Student: Which surface does this antibody Fv cover on its target, an HTH cro/C1-type domain-containing protein from Paracoccaceae? These are the starting sequences.

Target: MAKLNKYLEAAKLGQAVFSESIGVTQATVSRLARGKMVPSLELALAIEVVTNGAVPVSSWVTPQPANPSSDIIQEAS

Binder: VH: QVQLQQPGSELVRPGASVKLSCKASGYNLTDYLIHWVKQRPGQGLEWIGNIMSDSGKTNYNEKFKRKATLTVDTSSNTAYMELSSLTSEDSAVYFCTVLAGIYWGQGTSVTVSS VL: DVVMTQTPLSLPVSLGDQASISCRSSQSLVDSNGYTQLHWYLQKPGQSPKLLIYKASNLFSGVPDRFSGSGSGTDFTLKISRVEAEDLGVYFCSQMLQTPPTFGGGTKLEIK

Modelled complex:
């Protein structure tokens, strides 16, 4: 889920500024904001701290379940 | 689990250099900004500097800019701090820390002894 | 640099007492979003610092609720409502709003 991206947009924060505040690379923030990465528990806690709860640990529950329908569709076709 | 592994102690001679390691386990160091912090007995904590693991870009506290050199070896998942021209003032515990000071290594006690 | 001043330097207590530790900063720690960038750590002997409270008043994960933080601007307080043996050690406040990050000199919480 790209809840972090929505937070950054609403707060008008650049990824570079945010990356400094949580202590990760800007490339890591980009992957998190685009949903290309699920953070470790430790990183998720750091994000919750830095965002003052706006992006809680629970927000990293996968928004797309691993969907066997997608795999089944690929096999049937 | 994120762990930062540091050797417990180093005994070194005045005027020499020492290279302290901080090995990450449970995550890829290239995602993190690594900070180093000095603690002398009975004194507070002092920020030495940080290093951006993917680019190797460093920022130093002016007080340590001529004392410390920070590097990262991504192939071994290890950050390093080299301290040069050691004096008794450099005897301290040195920590690495990530995620804005939320997670810390256990520290290396450096003793500079003549 | 932002100077962080802690008092007292040593705080002897009996178990079960309330404890109160003060931290003052030489500049406001309120960021552009209105959050106070003041953090509290506990360091037990032979260990690394552990985060207790972030942004002046928020308990970090796993920290007992007998800890609380308060304050704004430049004056901050950490309180422990009933001191337990596991709370003994050195408490540090820190700021990371301005470079370099700076720390208070520490307050040693110890048994009378």
């Amino acid at each position: 889920m790209a809840k972090l991206n929505k937070y950054l947009e609403a707060a008008k924060l650049g990824q570079a500024v945010f990356s400094e505040s949580i202590g990760v690379t800007q490339a890591t923030v980009s992957r998190l904001a685009r949903g290309k990465m699920v953070p470790s528990l430790e990183l998720a806690l750091a994000i919750e701290v830095v965002t003052n709860g706006a992006v809680p640990v629970s927000s990293w529950v996968t928004p797309q379940p691993a969907n066997p329908s997608s795999d089944i569709i690929q096999e049937a076709s | 689990q994120v762990q930062l592994q540091q050797p417990g102690s180093e005994l070194v001679r005045p005027g020499a250099s020492v290279k302290l390691s901080c090995k990450a386990s449970g995550y890829n160091l290239t995602d993190y900004l690594i900070h180093w912090v000095k603690q002398r007995p009975g004194q507070g904590l002092e920020w030495i500097g940080n290093i951006m693991s993917d680019s190797g870009k460093t920022n130093y506290n002016e007080k340590f800019k001529r004392k410390a050199t920070l590097t990262v070896d991504t192939s071994s998942n290890t950050a390093y701090m080299e301290l040069s021209s050691l004096t008794s003032e450099d005897s301290a515990v040195y920590f690495c820390t990530v995620l804005a000071g939320i997670y810390w290594g256990q520290g290396t006690s450096v003793t500079v002894s003549s | 640099d932002v100077v962080m001043t802690q008092t007292p330097l040593s705080l002897p207590v009996s178990l079960g007492d309330q404890a109160s530790i003060s931290c003052r900063s030489s500049q406001s720690l309120v960021d552009s979003n209105g959050y106070t960038q003041l953090h509290w750590y506990l360091q037990k002997p032979g260990q690394s610092p552990k985060l207790l409270i972030y942004k002046a008043s928020n308990l970090f994960s796993g920290v007992p609720d007998r800890f609380s933080g308060s304050g704004s601007g430049t004056d901050f307080t950490l309180k422990i409502s009933r001191v337990e043996a596991e709370d003994l050690g050195v408490y540090f406040c820190s700021q990371m709003l301005q470079t370099p990050p700076t720390f208070g000199g520490g307050t040693k919480l110890e048994i009378k």

Tutor: It covers the loop at G23 to T25, the helix face from E42 to V50, and N52 just beyond. Target residues have no prefix, while H: and L: mark the binder's heavy and light chains, each numbered sequentially. All the structures and outcomes we discuss are computed predictions, assessed at the interface rather than measured. Each trial mutates the best design so far, the baseline, and is compared with it.

Student: What does H:T30A do in the first trial?

Tutor: It is predicted to be beneficial and enters the baseline. This CDR-H1 residue only grazes T25, as threonine or alanine, and neighboring H:D31 loses its hydrogen bond to T28. The contacts do not explain the gain.

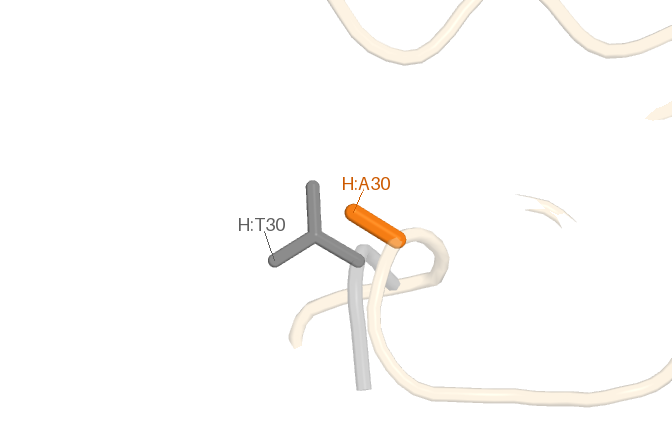
H:T30A has no target residue near enough to draw; close-ups show old side chains in gray, new ones in orange and target residues in blue. In every panel, a dashed line is a polar contact in that particular model; a bond that most other predictions lack is treated as absent in the text.

Student: And L:Y35D, in CDR-L1?

Tutor: The prediction is neutral, so the baseline stays. The tyrosine rests against N52, which the shorter aspartate hardly reaches. That ring contact seems dispensable.

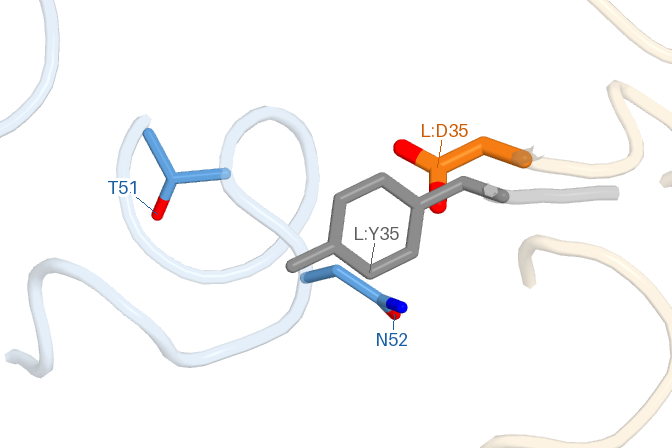
L:Y35D is shown with T51 and N52.

Student: What about H:A100P, in CDR-H3?

Tutor: Predicted affinity decreases sharply. The alanine's backbone hydrogen-bonds to the backbone of I22, whereas the variant has no reliable pose. Proline lacks an amide hydrogen and restricts loop shape, and either could disrupt that pairing.

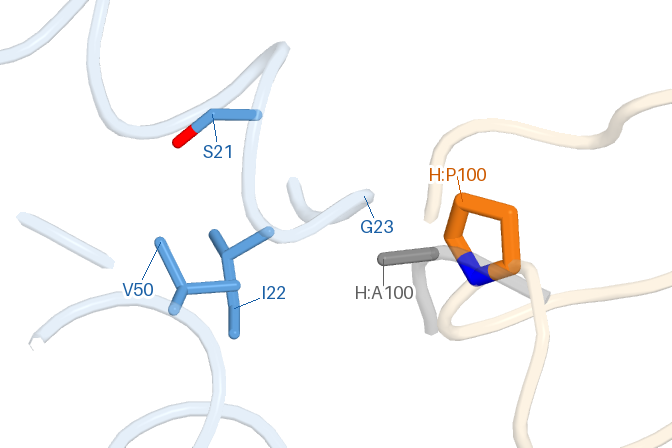
H:A100P is shown with S21, I22, G23 and V50.

Student: How does H:Y103N + L:Y54R + L:F60W fare?

Tutor: It is predicted to be deleterious. In CDR-H3, H:N103 gives up most of the tyrosine's packing against E42. Framework residue L:R54 still meets V49, and L:W60 in CDR-L2 adds A46 to its contacts with L45 and V49, but H:L99 loses L43 and A46. Poorer hydrophobic packing there may be the cost, though no single mutation can be blamed.

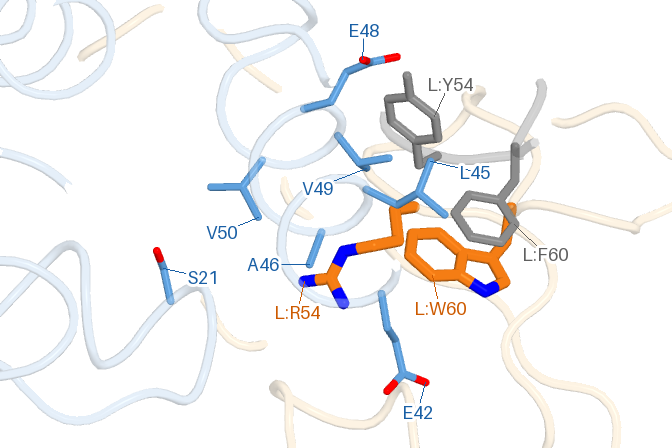
L:F60W and L:Y54R appear with target residues including L45, A46 and V49.

Student: What happens with H:L33R + H:M52L?

Tutor: Predicted affinity is about unchanged, and neither is kept. In CDR-H1, arginine preserves the leucine's packing and backbone hydrogen bond with G23. In CDR-H2, leucine retains the methionine's contact with T25 but loses V24. Elsewhere, H:D31 regains its bond to T28 while H:A100 loses its bond to I22, changes that may offset each other.

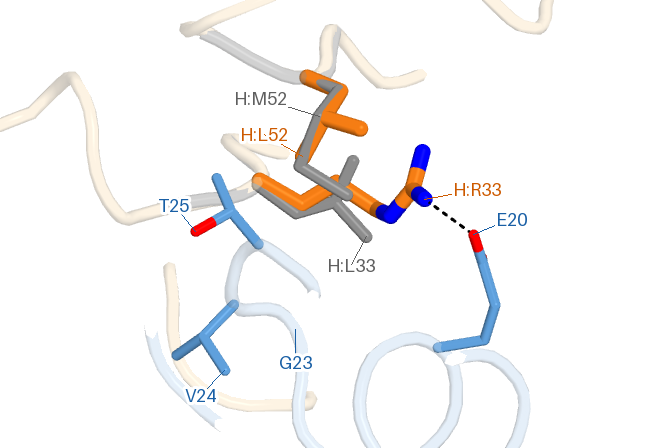
H:L33R + H:M52L appears with E20, G23, V24 and T25, the old binder overlaid on the new pose.

Student: And H:A30N + H:M52N?

Tutor: Predicted affinity decreases. H:N30, like the alanine, only brushes T25. H:M52 lies against V24 and T25, but asparagine there keeps just a faint touch on T25. H:D31 gains hydrogen bonds and packing with T28, while H:A100 loses its bond to I22. Since the leucine variant is neutral, a nonpolar side chain may suit H:52, although neither trial isolates it.

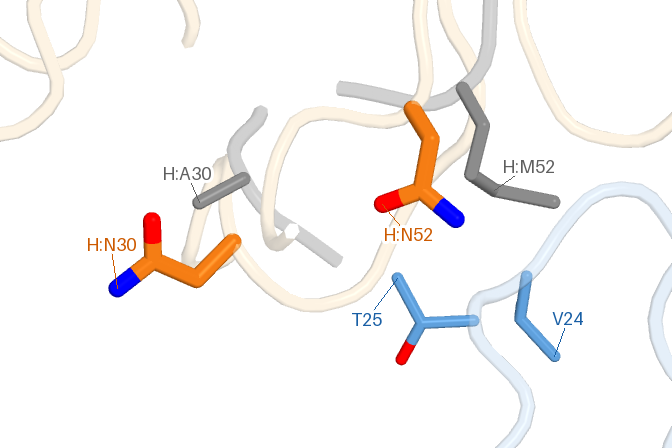
H:M52N and H:A30N are shown with V24 and T25.

Student: What does L:F60Y do alone?

Tutor: It is predicted to be deleterious. Phenylalanine covers L45 and V49, whereas tyrosine keeps only V49. The added hydroxyl probably suits this nonpolar patch poorly, and a restored bond from H:D31 to T28 does not compensate.

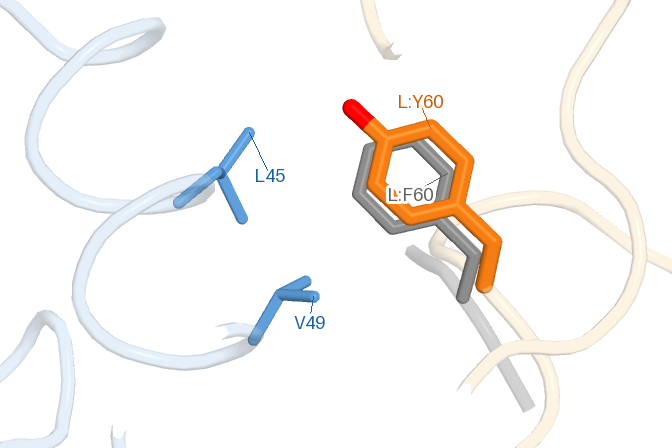
L:F60Y is shown beside L45 and V49.

Student: How about H:Y103K + L:Y54L?

Tutor: Predicted affinity decreases greatly. In the baseline, these tyrosines lean on E42 and V49, respectively. Lysine could in principle pair with E42, but the variant cannot be placed with confidence, so its contacts and each mutation's share are unknown.

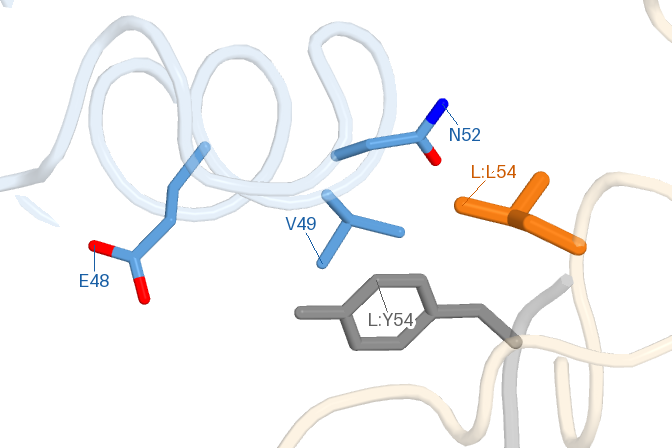
L:Y54L is shown with E48, V49 and N52.

Student: What comes of H:L33R + L:N33L?

Tutor: Predicted affinity increases, and both join the baseline. H:R33 keeps the backbone bond and packing with G23 and adds a salt bridge to E20. In CDR-L1, L:N33 has no stable contact, while its leucine replacement lightly touches the target's L13. Charge pairing and extra nonpolar surface could both help. The earlier arginine variant lacks the bridge and is neutral, so the credit belongs to the pair.

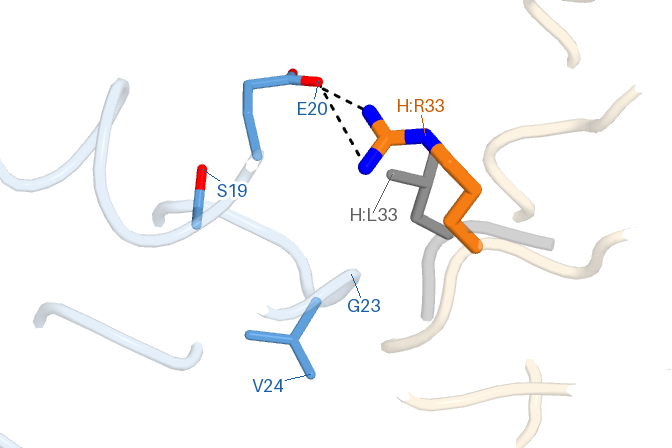
H:L33R is shown with S19, E20, G23 and V24.

Student: And L:Y54M + L:S61K?

Tutor: That pair is predicted to be strongly deleterious. Beforehand, L:Y54 sits against V49 and L:S61 skims L45. Afterward there is no trustworthy pose, so the contacts cannot tell us which change the helix face tolerates poorly.

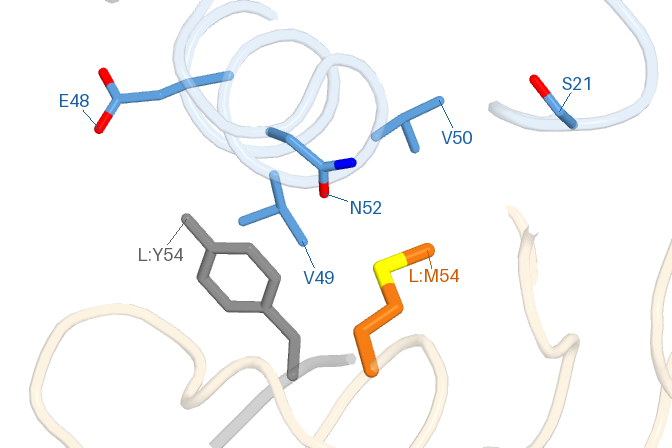
L:Y54M appears with target residues including E48, V49 and V50.

Student: What does H:L99N do in CDR-H3?

Tutor: It causes a large decrease in predicted affinity. The leucine nestles against E42, L43 and A46, and the variant yields no dependable arrangement. Asparagine is similar in size but polar, so burying its amide against L43 and A46 would probably be costly.

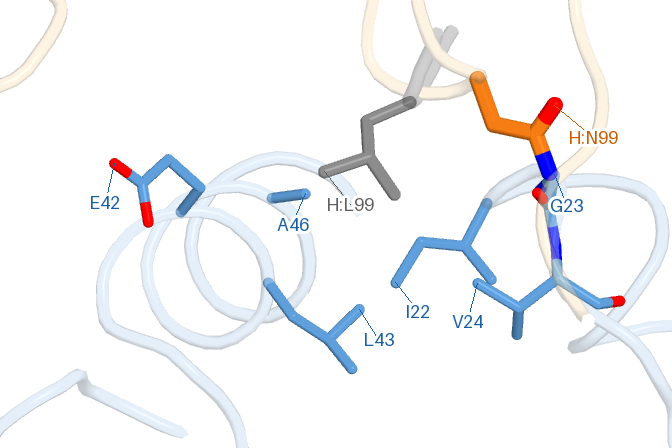
H:L99N, overlaid on the earlier design's pose, appears with target residues including E42, L43 and A46.

Student: And nearby H:G101F?

Tutor: It is predicted to be beneficial and is carried forward. Neither glycine nor phenylalanine holds a steady contact with the target, but L:S61 now packs against L45. The effect may be indirect, perhaps through a less flexible CDR-H3 or a shift between the two chains.

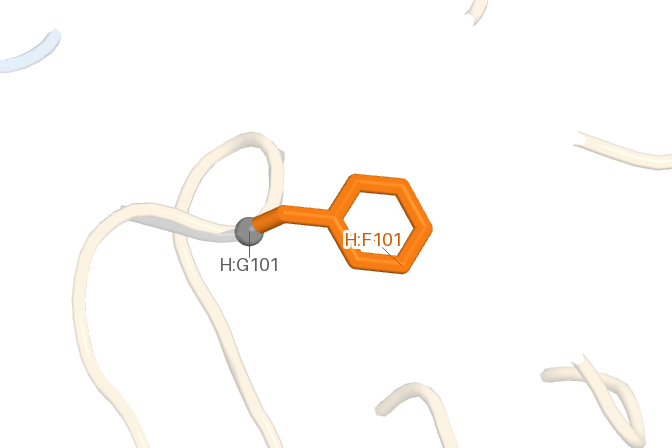
H:G101F is shown with no target residue close enough to draw.

Student: How does H:Y32L + L:Y35D + L:Q98E turn out?

Tutor: Predicted affinity increases, and all three enter the baseline. In CDR-H1, H:L32 trades the tyrosine's packing on V24 for glancing contact with G23 and V24. L:D35 keeps the packing against N52 and adds a hydrogen bond, as a carboxylate can with an amide. L:98, in CDR-L3, has no lasting contact either way. The new bond may help, but L:Y35D alone is neutral on an earlier baseline, so the cause is unresolved.

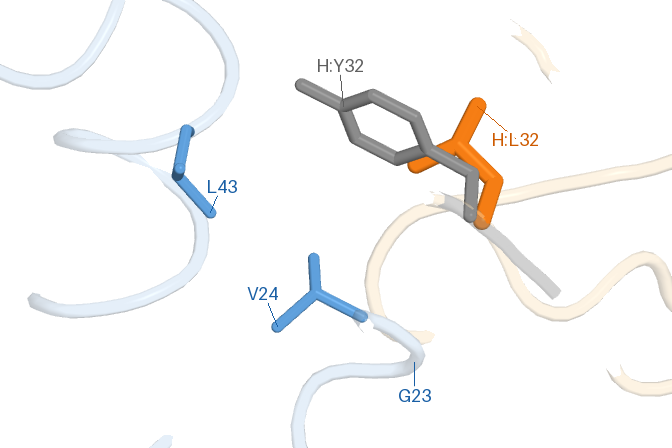
H:Y32L is shown with G23, V24 and L43.

Student: What about H:L99V + L:Y54A?

Tutor: The prediction is strongly deleterious. Both mutations shorten side chains on the helix, H:L99 against E42, L43 and A46, and L:Y54 against V49. No credible pose emerges. Valine may be too short to fill the leucine's place, but this trial cannot separate the two effects.

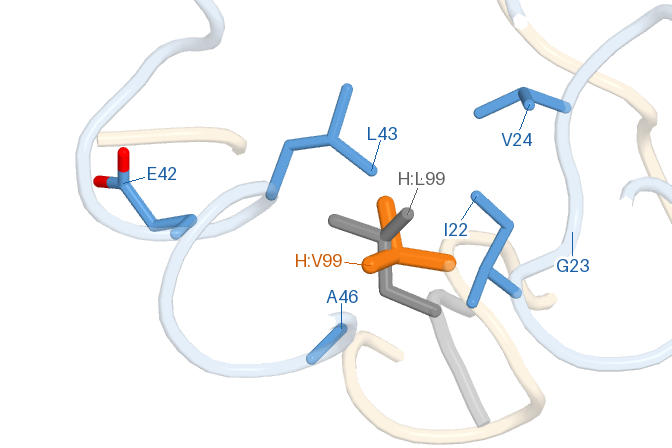
H:L99V appears with target residues including E42, L43 and A46.

Student: What does L:Y54S do by itself?

Tutor: It is predicted to be neutral, so the tyrosine stays. Serine scarcely reaches V49, H:L99 loses A46, and L:K55 loses its packing against V50. The ring thus appears nonessential. The losses in combinations that mutate L:Y54 may come from the accompanying mutations, though serine cannot speak for every replacement.

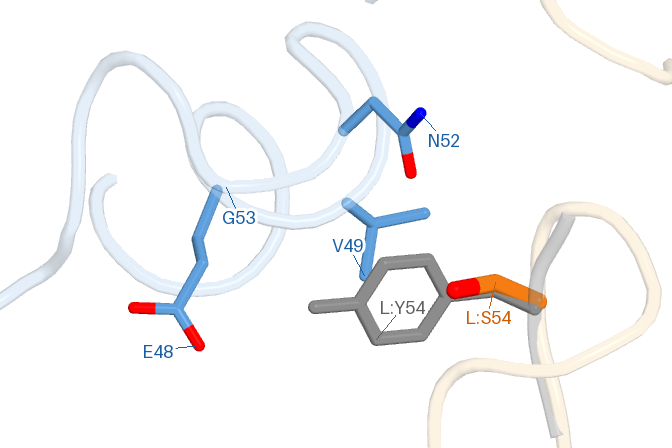
L:Y54S is shown with E48, V49, N52 and G53.

Student: And H:Y27F + H:L32Y, in CDR-H1?

Tutor: Predicted affinity holds about level, leaving the baseline as it is. H:F27 drops the tyrosine's faint contacts with S40 and L43. The restored H:Y32 packs against V24 again, while H:M52 loses that contact, so one may simply substitute for the other.

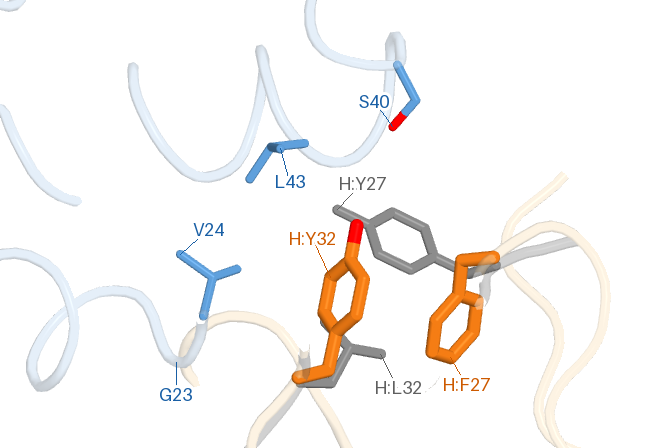
H:L32Y and H:Y27F are shown with G23, V24, S40 and L43.

Student: What happens with H:Y103R?

Tutor: Predicted affinity decreases. Arginine replaces the ring's packing against E42 with a salt bridge, but H:V2 loses its packing on E42 and H:L99 loses A46. The charge pair apparently cannot repay the lost fit.

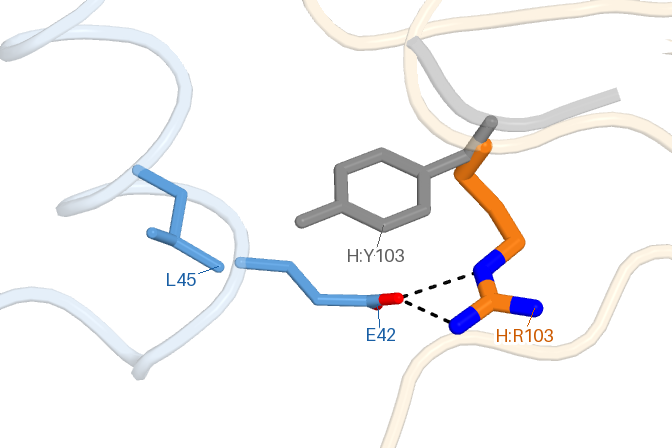
H:Y103R is shown with E42 and L45.

Student: Which design comes out best overall?

Tutor: The one carrying H:T30A + H:Y32L + H:L33R + H:G101F + L:N33L + L:Y35D + L:Q98E. Its predicted affinity is far higher than the starting design's, and its interface is modelled with confidence.

Its sequence is: VH: QVQLQQPGSELVRPGASVKLSCKASGYNLADLRIHWVKQRPGQGLEWIGNIMSDSGKTNYNEKFKRKATLTVDTSSNTAYMELSSLTSEDSAVYFCTVLAFIYWGQGTSVTVSS VL: DVVMTQTPLSLPVSLGDQASISCRSSQSLVDSLGDTQLHWYLQKPGQSPKLLIYKASNLFSGVPDRFSGSGSGTDFTLKISRVEAEDLGVYFCSQMLETPPTFGGGTKLEIK

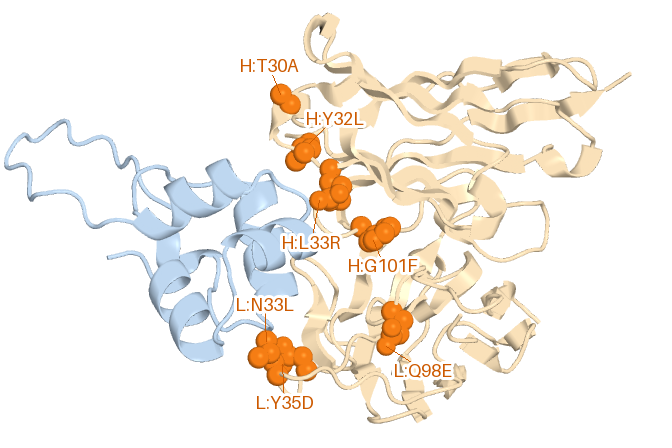
The final complex shows the target in pale blue, the binder in pale orange and side chains that differ from the start as orange spheres.

Student: So what does this target want from a binder?

Tutor: Along the helix, the predictions favor close, largely nonpolar packing: leucine at H:99 against E42, L43 and A46, phenylalanine at L:60 over L45 and V49, and tyrosine at H:103 against E42. H:I102 and H:V2 also pack here, but no trial varies them.

Around the target's loop, they favor backbone pairing of H:A100 with I22, H:R33 with G23 and H:D31 with T25, probably helped by a nonpolar side chain at H:52. The salt bridge to E20 is absent from the final model, so it is a doubtful anchor. Past the helix, polar L:D35 and L:N58 hydrogen-bond to N52, and L:K55 to the backbone of V50, while L:L33 adds nonpolar contact with A11. Positions with little direct contact, such as H:30 and H:101, can also bring predicted gains.

The predictions argue against proline at H:100, a polar or possibly shorter residue at H:99, an added hydroxyl at L:60, and trading the H:103 ring for a positive charge merely because E42 is near.